# Side-chain replacements in a minibinder against a Pseudomonas acyl-CoA thioesterase

The target was an acyl-CoA thioesterase from Pseudomonas.

Target sequence: MEFTYRGVVYPAQTDAMGHMTVQYYVAAFDQAFWHFIASLGYHPDWRNSKGEGWADVKYVINYSSELKVGDLFSVRSQVVKVGNSSLVTHHDLLNIEGQICADIEMTSVYFNLTKRESMSLPDAVRINAGSALLKQQ

Starting minibinder sequence: GEWRRVDLVLDFVEDGENSTADPYEARRDGDDFIAFARVKRDDEDDSDDYEVRIEISGNTFTIELLRKR

Predicted starting complex, target first:
Amino acid sequence: MEFTYRGVVYPAQTDAMGHMTVQYYVAAFDQAFWHFIASLGYHPDWRNSKGEGWADVKYVINYSSELKVGDLFSVRSQVVKVGNSSLVTHHDLLNIEGQICADIEMTSVYFNLTKRESMSLPDAVRINAGSALLKQQ
Amino acid sequence: GEWRRVDLVLDFVEDGENSTADPYEARRDGDDFIAFARVKRDDEDDSDDYEVRIEISGNTFTIELLRKR
Repeated sequence: MEFTYRGVVYPAQTDAMGHMTVQYYVAAFDQAFWHFIASLGYHPDWRNSKGEGWADVKYVINYSSELKVGDLFSVRSQVVKVGNSSLVTHHDLLNIEGQICADIEMTSVYFNLTKRESMSLPDAVRINAGSALLKQQ
Repeated sequence: GEWRRVDLVLDFVEDGENSTADPYEARRDGDDFIAFARVKRDDEDDSDDYEVRIEISGNTFTIELLRKR
């Protein structure tokens, strides 16, 4: 698994009990996703230069432990499935003790944004994601 | 290495023709992988099941068909 995001819980991200709210877990996972697919060979300028991008199809989130103001966290990411047009990724949000505080399985589809239809994964992404999946334990 | 379930679609070229391999089970074998995969040629509707070797070499997969079934 690759570490794809790091953060700290700010007061503005918490409820009245001082715990990070669900929207900021999702935000951390979304940050991790973009860093991860960039590491797999997707370039953000392809949205404009090629009219190509990603659509989120499904999230499955588990919340296991709370995070409080000032807590440090990290996100690690792995490939679960490489489809023709889709990628399934899994991300863990960890505290500094290495405990999983939340996790997500994300299903994402590669899109021709002009035609508004799915398309095959970019060659670089297929190769790098397939390589990562085969090398996982 | 131990066999594990996988779910991926790979592209490769065989004898100048584009093909796909869909590995569904794989194990590590040194620096390579041995897999069972459904293999389909570009101009065919049917796929065949193969044992394959997968070599990862920089920016490419090299796929060698070892044995059918």

All structures and binding outcomes here were predicted by computation rather than measured.

## F33L

The F33L mutant was expected to be a much weaker binder than the starting design, which remained the incumbent. In the binder's third strand, Phe33 had rested against target Leu134 and Lys135. Leucine kept the hydrophobic character but gave up the broad aromatic face, which may have covered those side chains better. The mutant could not be placed reliably, so its contacts were unknown.

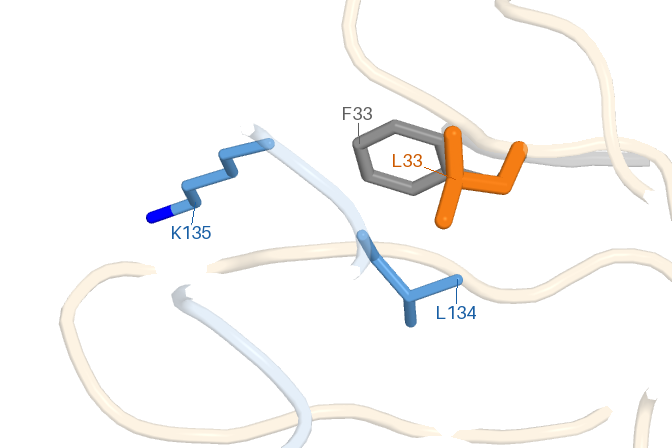
F33L laid onto the earlier pose, with the old side chain in gray, the new one in orange, and target Leu134 and Lys135 in blue. In every panel, a dashed line is a polar contact in that particular model; the text goes by what most predictions agree on, which may be fewer bonds.

## D7Q+L8I

D7Q+L8I underperformed the incumbent by a wide margin in silico. In the binder's first strand, Asp7 had touched target Lys81 and paired backbones with target Val82, while binder Leu8 lay against target Val82 and Leu134. No dependable pose emerged. Losing a negative charge beside a lysine or branching closer to the backbone could each have hurt.

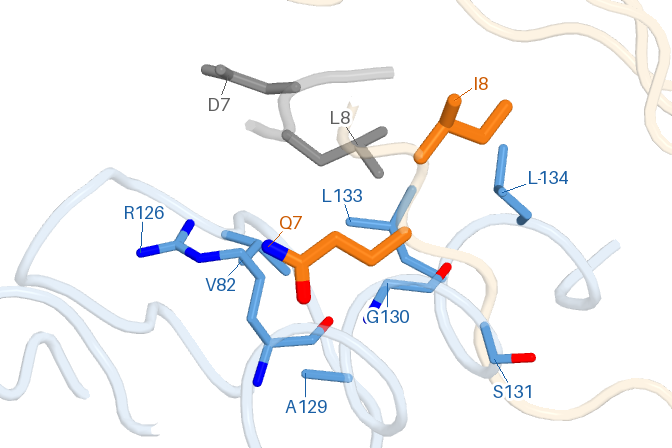
D7Q+L8I superimposed on the earlier pose, near target residues including Val82, Gly130 and Leu134.

## I56L

With I56L, the design was expected to be a far weaker binder. Ile56, in the binder's fourth strand, had contacted target Ser131, and the mutant had no trustworthy placement. Since leucine and isoleucine are isomers, shape or isoleucine's greater preference for strands was a likelier cause than size.

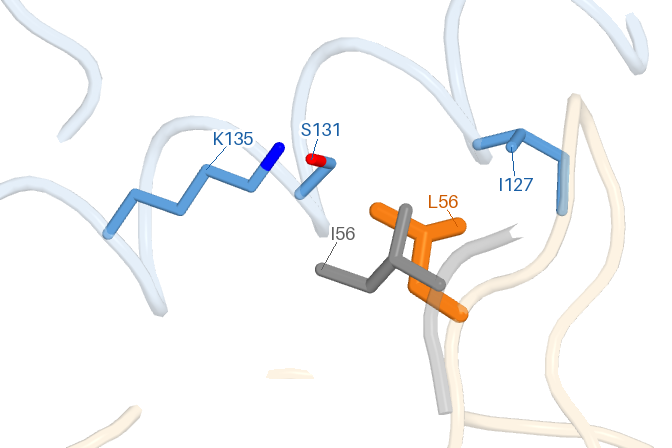
I56L beside target Ile127, Ser131 and Lys135.

## N59F

In silico, N59F underperformed severely. Binder Asn59 sat in a loop and had only grazed target Ile127. An aromatic ring might in principle have covered that hydrophobic residue, but the mutant's pose was uncertain. Asparagine readily adopts turn conformations that bulky hydrophobic residues disfavor, so the loop itself may have suffered.

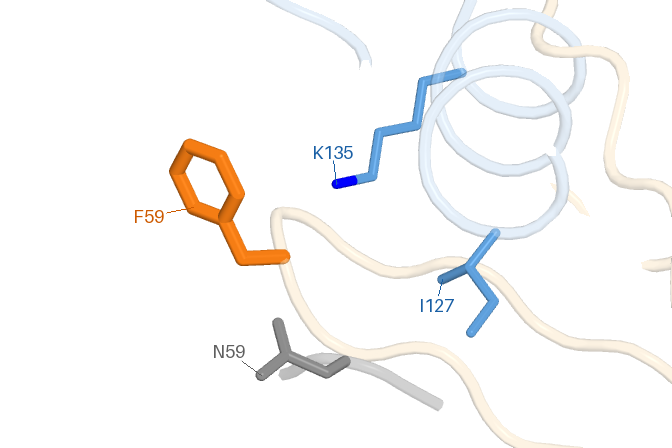
N59F overlaid on the earlier pose, with target Ile127 and Lys135.

## I56L+N59I

The double mutant I56L+N59I was expected to be a much weaker binder than the incumbent. Binder Leu56 still met target Ser131, and Ile59 in the loop brushed target Ile127 as lightly as asparagine had, but the binder shifted on the target. The more hydrophobic loop thus gained no evident packing and did not rescue I56L.

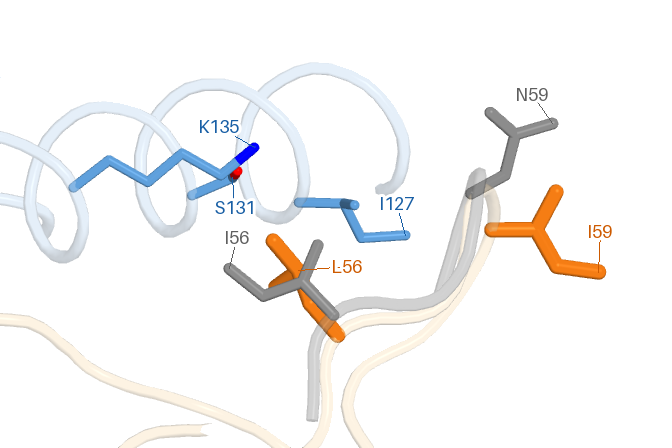
I56L+N59I with target Ile127, Ser131 and Lys135.

## D7E+F61Y

Combining D7E+F61Y gave a mutant that greatly underperformed in silico. Binder Asp7 had lain beside target Lys81, and Phe61, in the binder's fifth strand, had covered target Ile127, Gly130 and Leu134. Glutamate lengthened the acidic side chain, and tyrosine added a hydroxyl to the ring. With both changed and no reliable pose, neither could be singled out.

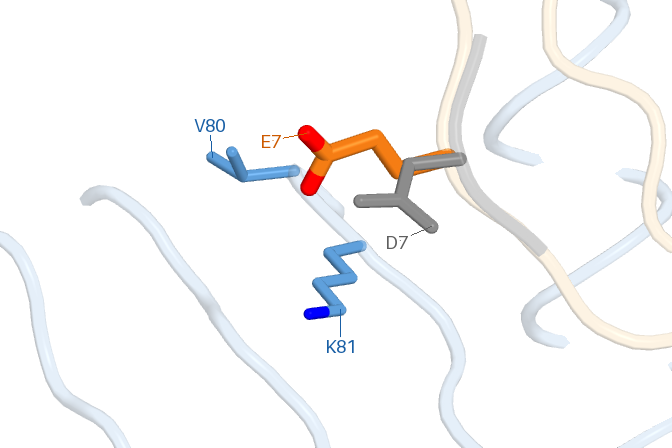
D7E next to target Val80 and Lys81.

## A26L

A much weaker binder was expected from A26L. Ala26, in the binder's second strand, had made only glancing contact with target Leu134. Leucine may have needed more room than that gap offered, although the modelled complex was too uncertain to show it.

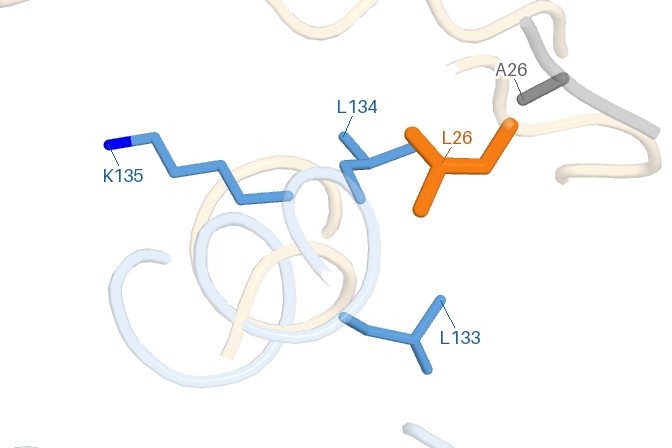
A26L placed on the earlier pose, with target Leu133, Leu134 and Lys135.

## R28Q

R28Q performed about as well as the incumbent in silico and was not adopted. Arg28, in the binder's second strand, had skimmed target Lys135, whereas glutamine skimmed target Gln137. One marginal contact replaced another, suggesting that the positive charge mattered little here.

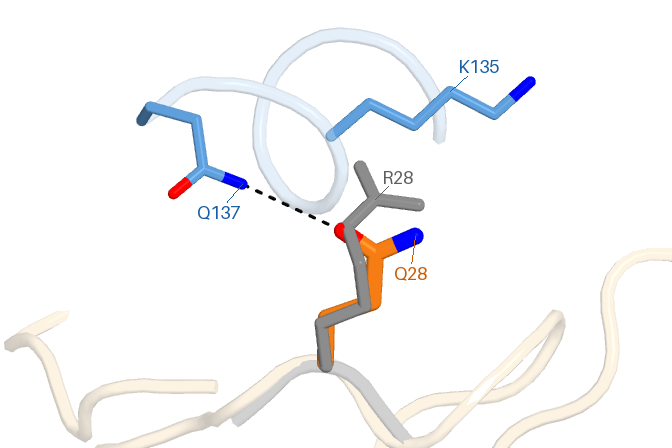
R28Q with target Lys135 and Gln137.

## L8F+F33V

L8F+F33V was expected to be a far weaker binder. Binder Leu8 and Phe33 had both pressed against target Leu134, and the replacements enlarged the first while shrinking the second. No credible pose resulted, so added bulk at one position apparently did not make up for its removal at the other.

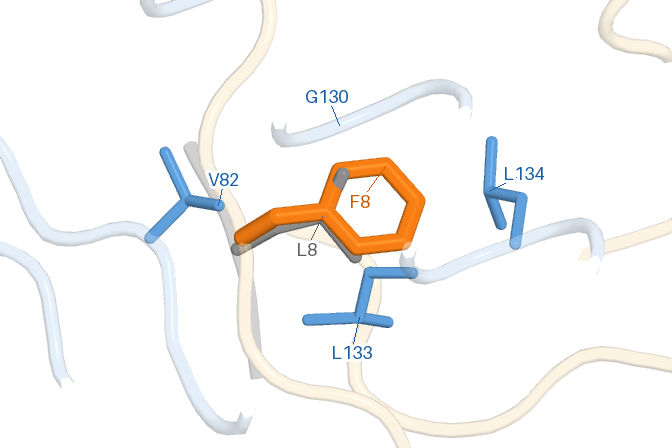
L8F laid onto the earlier pose, facing target Val82, Gly130, Leu133 and Leu134.

## R4Q+R28Q

The R4Q+R28Q mutant underperformed in silico. Arg4, in the binder's first strand, had hydrogen-bonded to the backbone of target Leu133, Leu134 and Gln136, at a helix end where exposed carbonyls suit a positive donor. Binder Gln4 merely leaned on target Gln137, and binder Gln28 had no lasting contact. Because R28Q alone had been neutral, losing Arg4 was the probable cause.

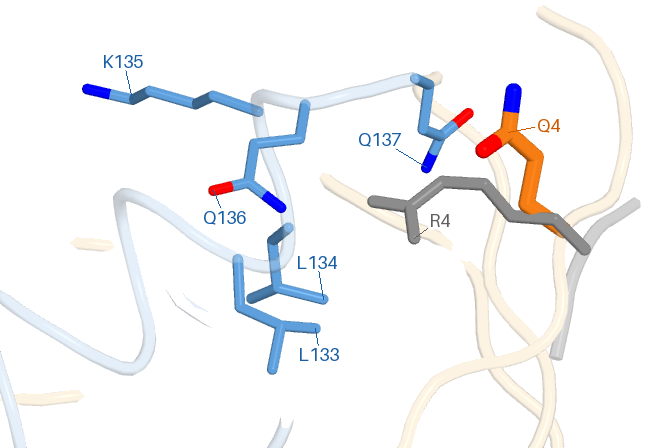
R4Q alongside target residues Leu133 through Gln137.

## D32A

D32A produced what was expected to be a much weaker binder. Neither aspartate nor alanine at this position in the binder's third strand held a persistent contact with the target, yet the pose moved. Direct contacts did not explain the loss.

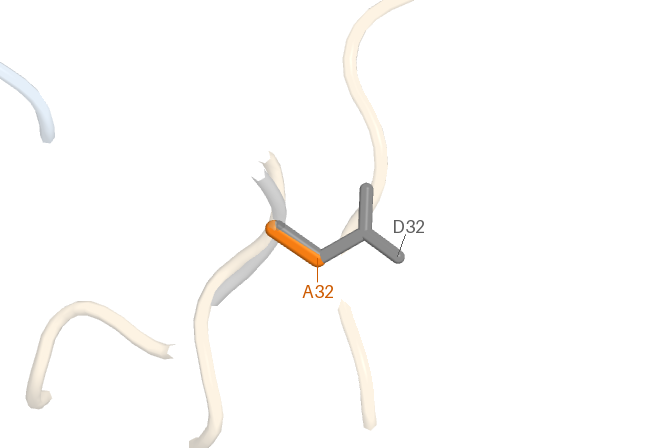
D32A, with no target residue near enough to be drawn.

## L8Y+T60I

In silico, L8Y+T60I underperformed heavily. Binder Leu8 had nestled against target Val82 and Leu134, while Thr60, in the binder's fifth strand, had scarcely reached target Ile127. A large ring with a polar tip may have fitted the leucine's hydrophobic site poorly, but the pose was unreliable and T60I could have contributed.

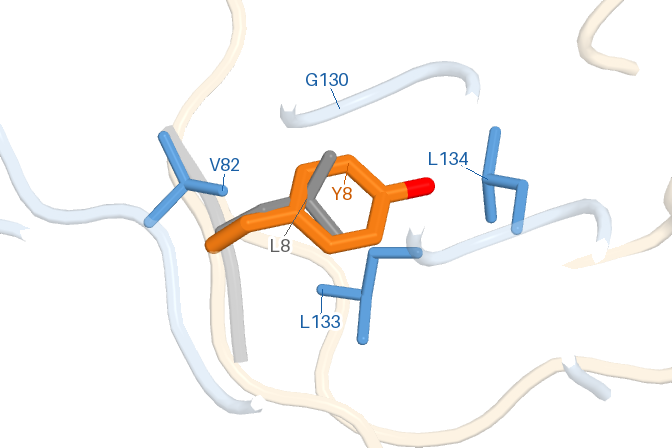
L8Y among target Val82, Gly130, Leu133 and Leu134.

## R28K

R28K was expected to bind about as strongly as the incumbent, which stayed in place. Binder Lys28 kept the charge but lost arginine's faint contact with target Lys135. As with glutamine, the result suggested that this position contributed little.

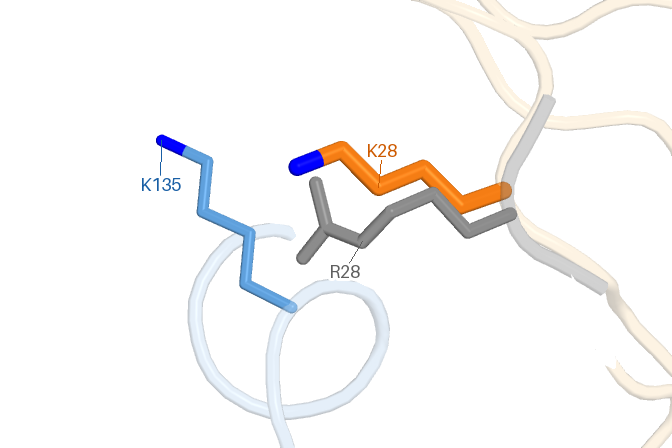
R28K near target Lys135.

## F33V+I56V

F33V+I56V underperformed the incumbent in silico. Binder Val33 kept contact with target Leu134 but no longer reached Lys135. Binder Val56 touched target Ser131 and Lys135, and binder Arg28 also settled against that lysine. These new contacts apparently failed to compensate for trimming two hydrophobic side chains.

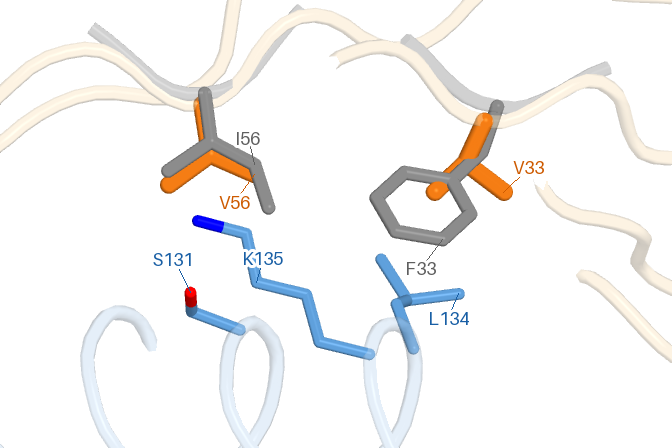
F33V+I56V with target Ser131, Leu134 and Lys135.

## I56T

The I56T mutant was expected to be a weaker binder. Where binder Ile56 had sat firmly against target Ser131, threonine hardly reached it. Threonine retained the strand-friendly branching near the backbone, perhaps explaining why it cost less than leucine, but it was smaller and more polar than isoleucine.

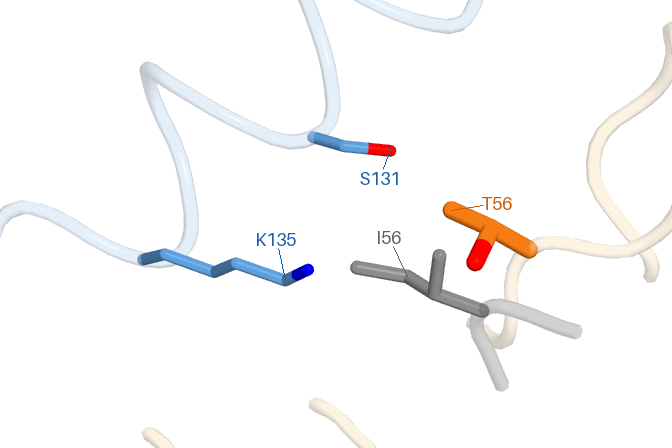
I56T beside target Ser131 and Lys135.

## L8F

On its own, L8F underperformed drastically in silico. Binder Phe8 kept leucine's contacts with target Val82 and Leu134 and added Gly130 and Leu133. However, the salt bridge between binder Asp11 and target Arg126 disappeared. The ring may have nudged the first strand out of its best fit, so that wider local contact came at a cost farther along.

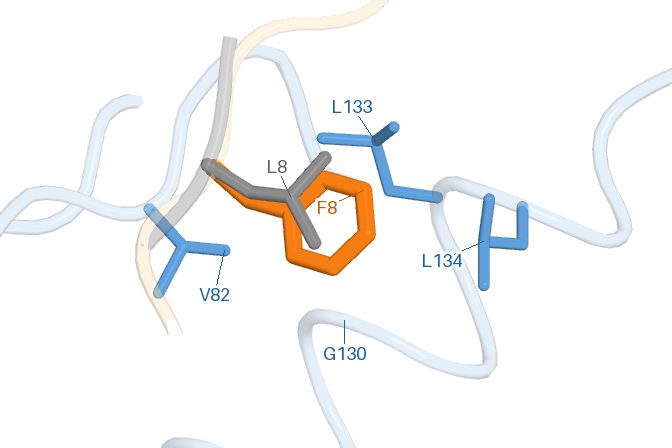
L8F against target Val82, Gly130, Leu133 and Leu134.

## P23I

P23I was expected to be a stronger binder than the starting design and became the incumbent. Neither residue at this position in the binder's second strand engaged the target steadily, and binder Val6 lost its contact with target Leu133, so the contacts did not account for the gain. Isoleucine may have regularized the strand, since proline lacks a backbone NH and fits sheets poorly.

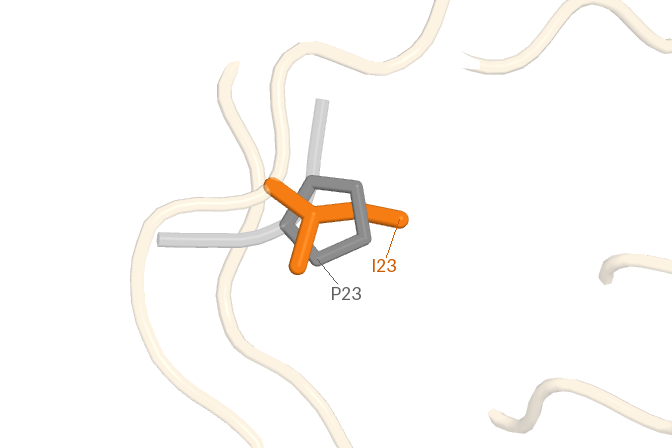
P23I, with no target residue close enough to appear.

## E14H+F61Y

Added to the P23I incumbent, E14H+F61Y outperformed it in silico and was kept. Position 14, in the binder's first strand, had no stable target contact before or after. Binder Phe61 had touched target Ile127, Gly130, Ser131 and Leu134, whereas Tyr61 kept only Ile127, and binder Leu10 gained contact with target Arg126. That rearrangement may have helped, but neither replacement was tested alone. F61Y had fared badly alongside D7E and without P23I, so its context appeared to matter.

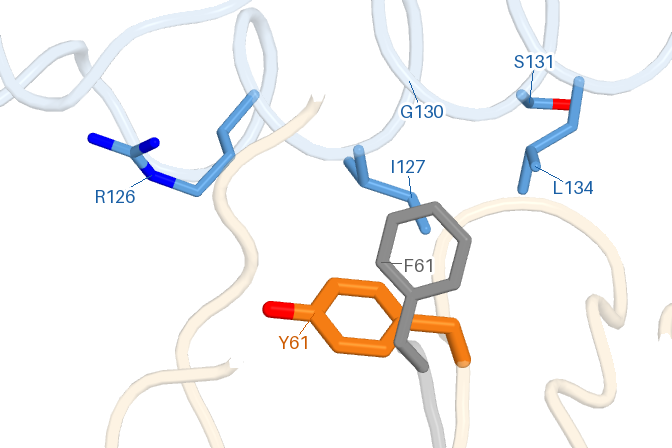
F61Y with target Arg126, Ile127, Gly130, Ser131 and Leu134.

## The final design: E14H+P23I+F61Y

The best design carried E14H+P23I+F61Y. It was expected to be a much stronger binder than the starting design, and its interface was predicted with confidence.

Final sequence: GEWRRVDLVLDFVHDGENSTADIYEARRDGDDFIAFARVKRDDEDDSDDYEVRIEISGNTYTIELLRKR

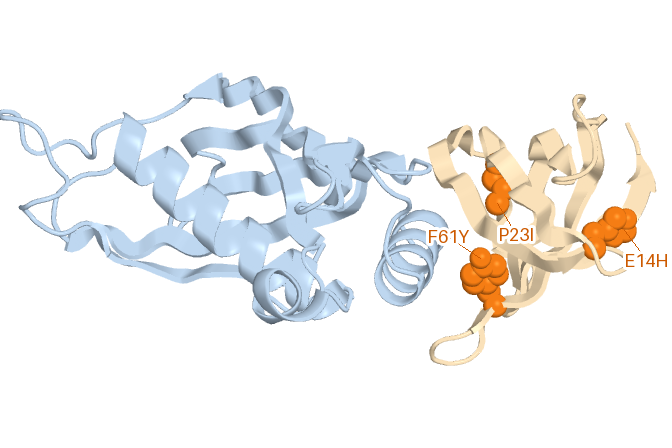
The whole final complex, with the target in pale blue, the binder in pale orange, and the E14H, P23I and F61Y side chains as orange spheres.

## What this target wanted from a binder

The predictions favored a binder strand whose backbone paired with target Val82 through Asp7 and Val9. Charged residues flanked it: binder Arg4 bonded to the end of the target helix, and binder Asp11 formed a salt bridge with target Arg126, which binder Leu10 also touched.

Around target Leu134, the favored binder side chains were hydrophobic and particular in shape: leucine at 8, phenylalanine at 33 and isoleucine at 54, though the last was never varied. Isoleucine was the best residue tried at binder position 56, facing target Ser131, and an aromatic ring at binder position 61 covered target Ile127.

Within the binder, the predictions disfavored rings at 8, smaller residues at 33, bulky hydrophobic residues at 26 or 59, alanine at 32 and, probably, the loss of Arg4. Position 28 tolerated glutamine or lysine. Both gains included a replacement with no steady target contact, which suggested preserving the central packing and also exploring the supporting strands.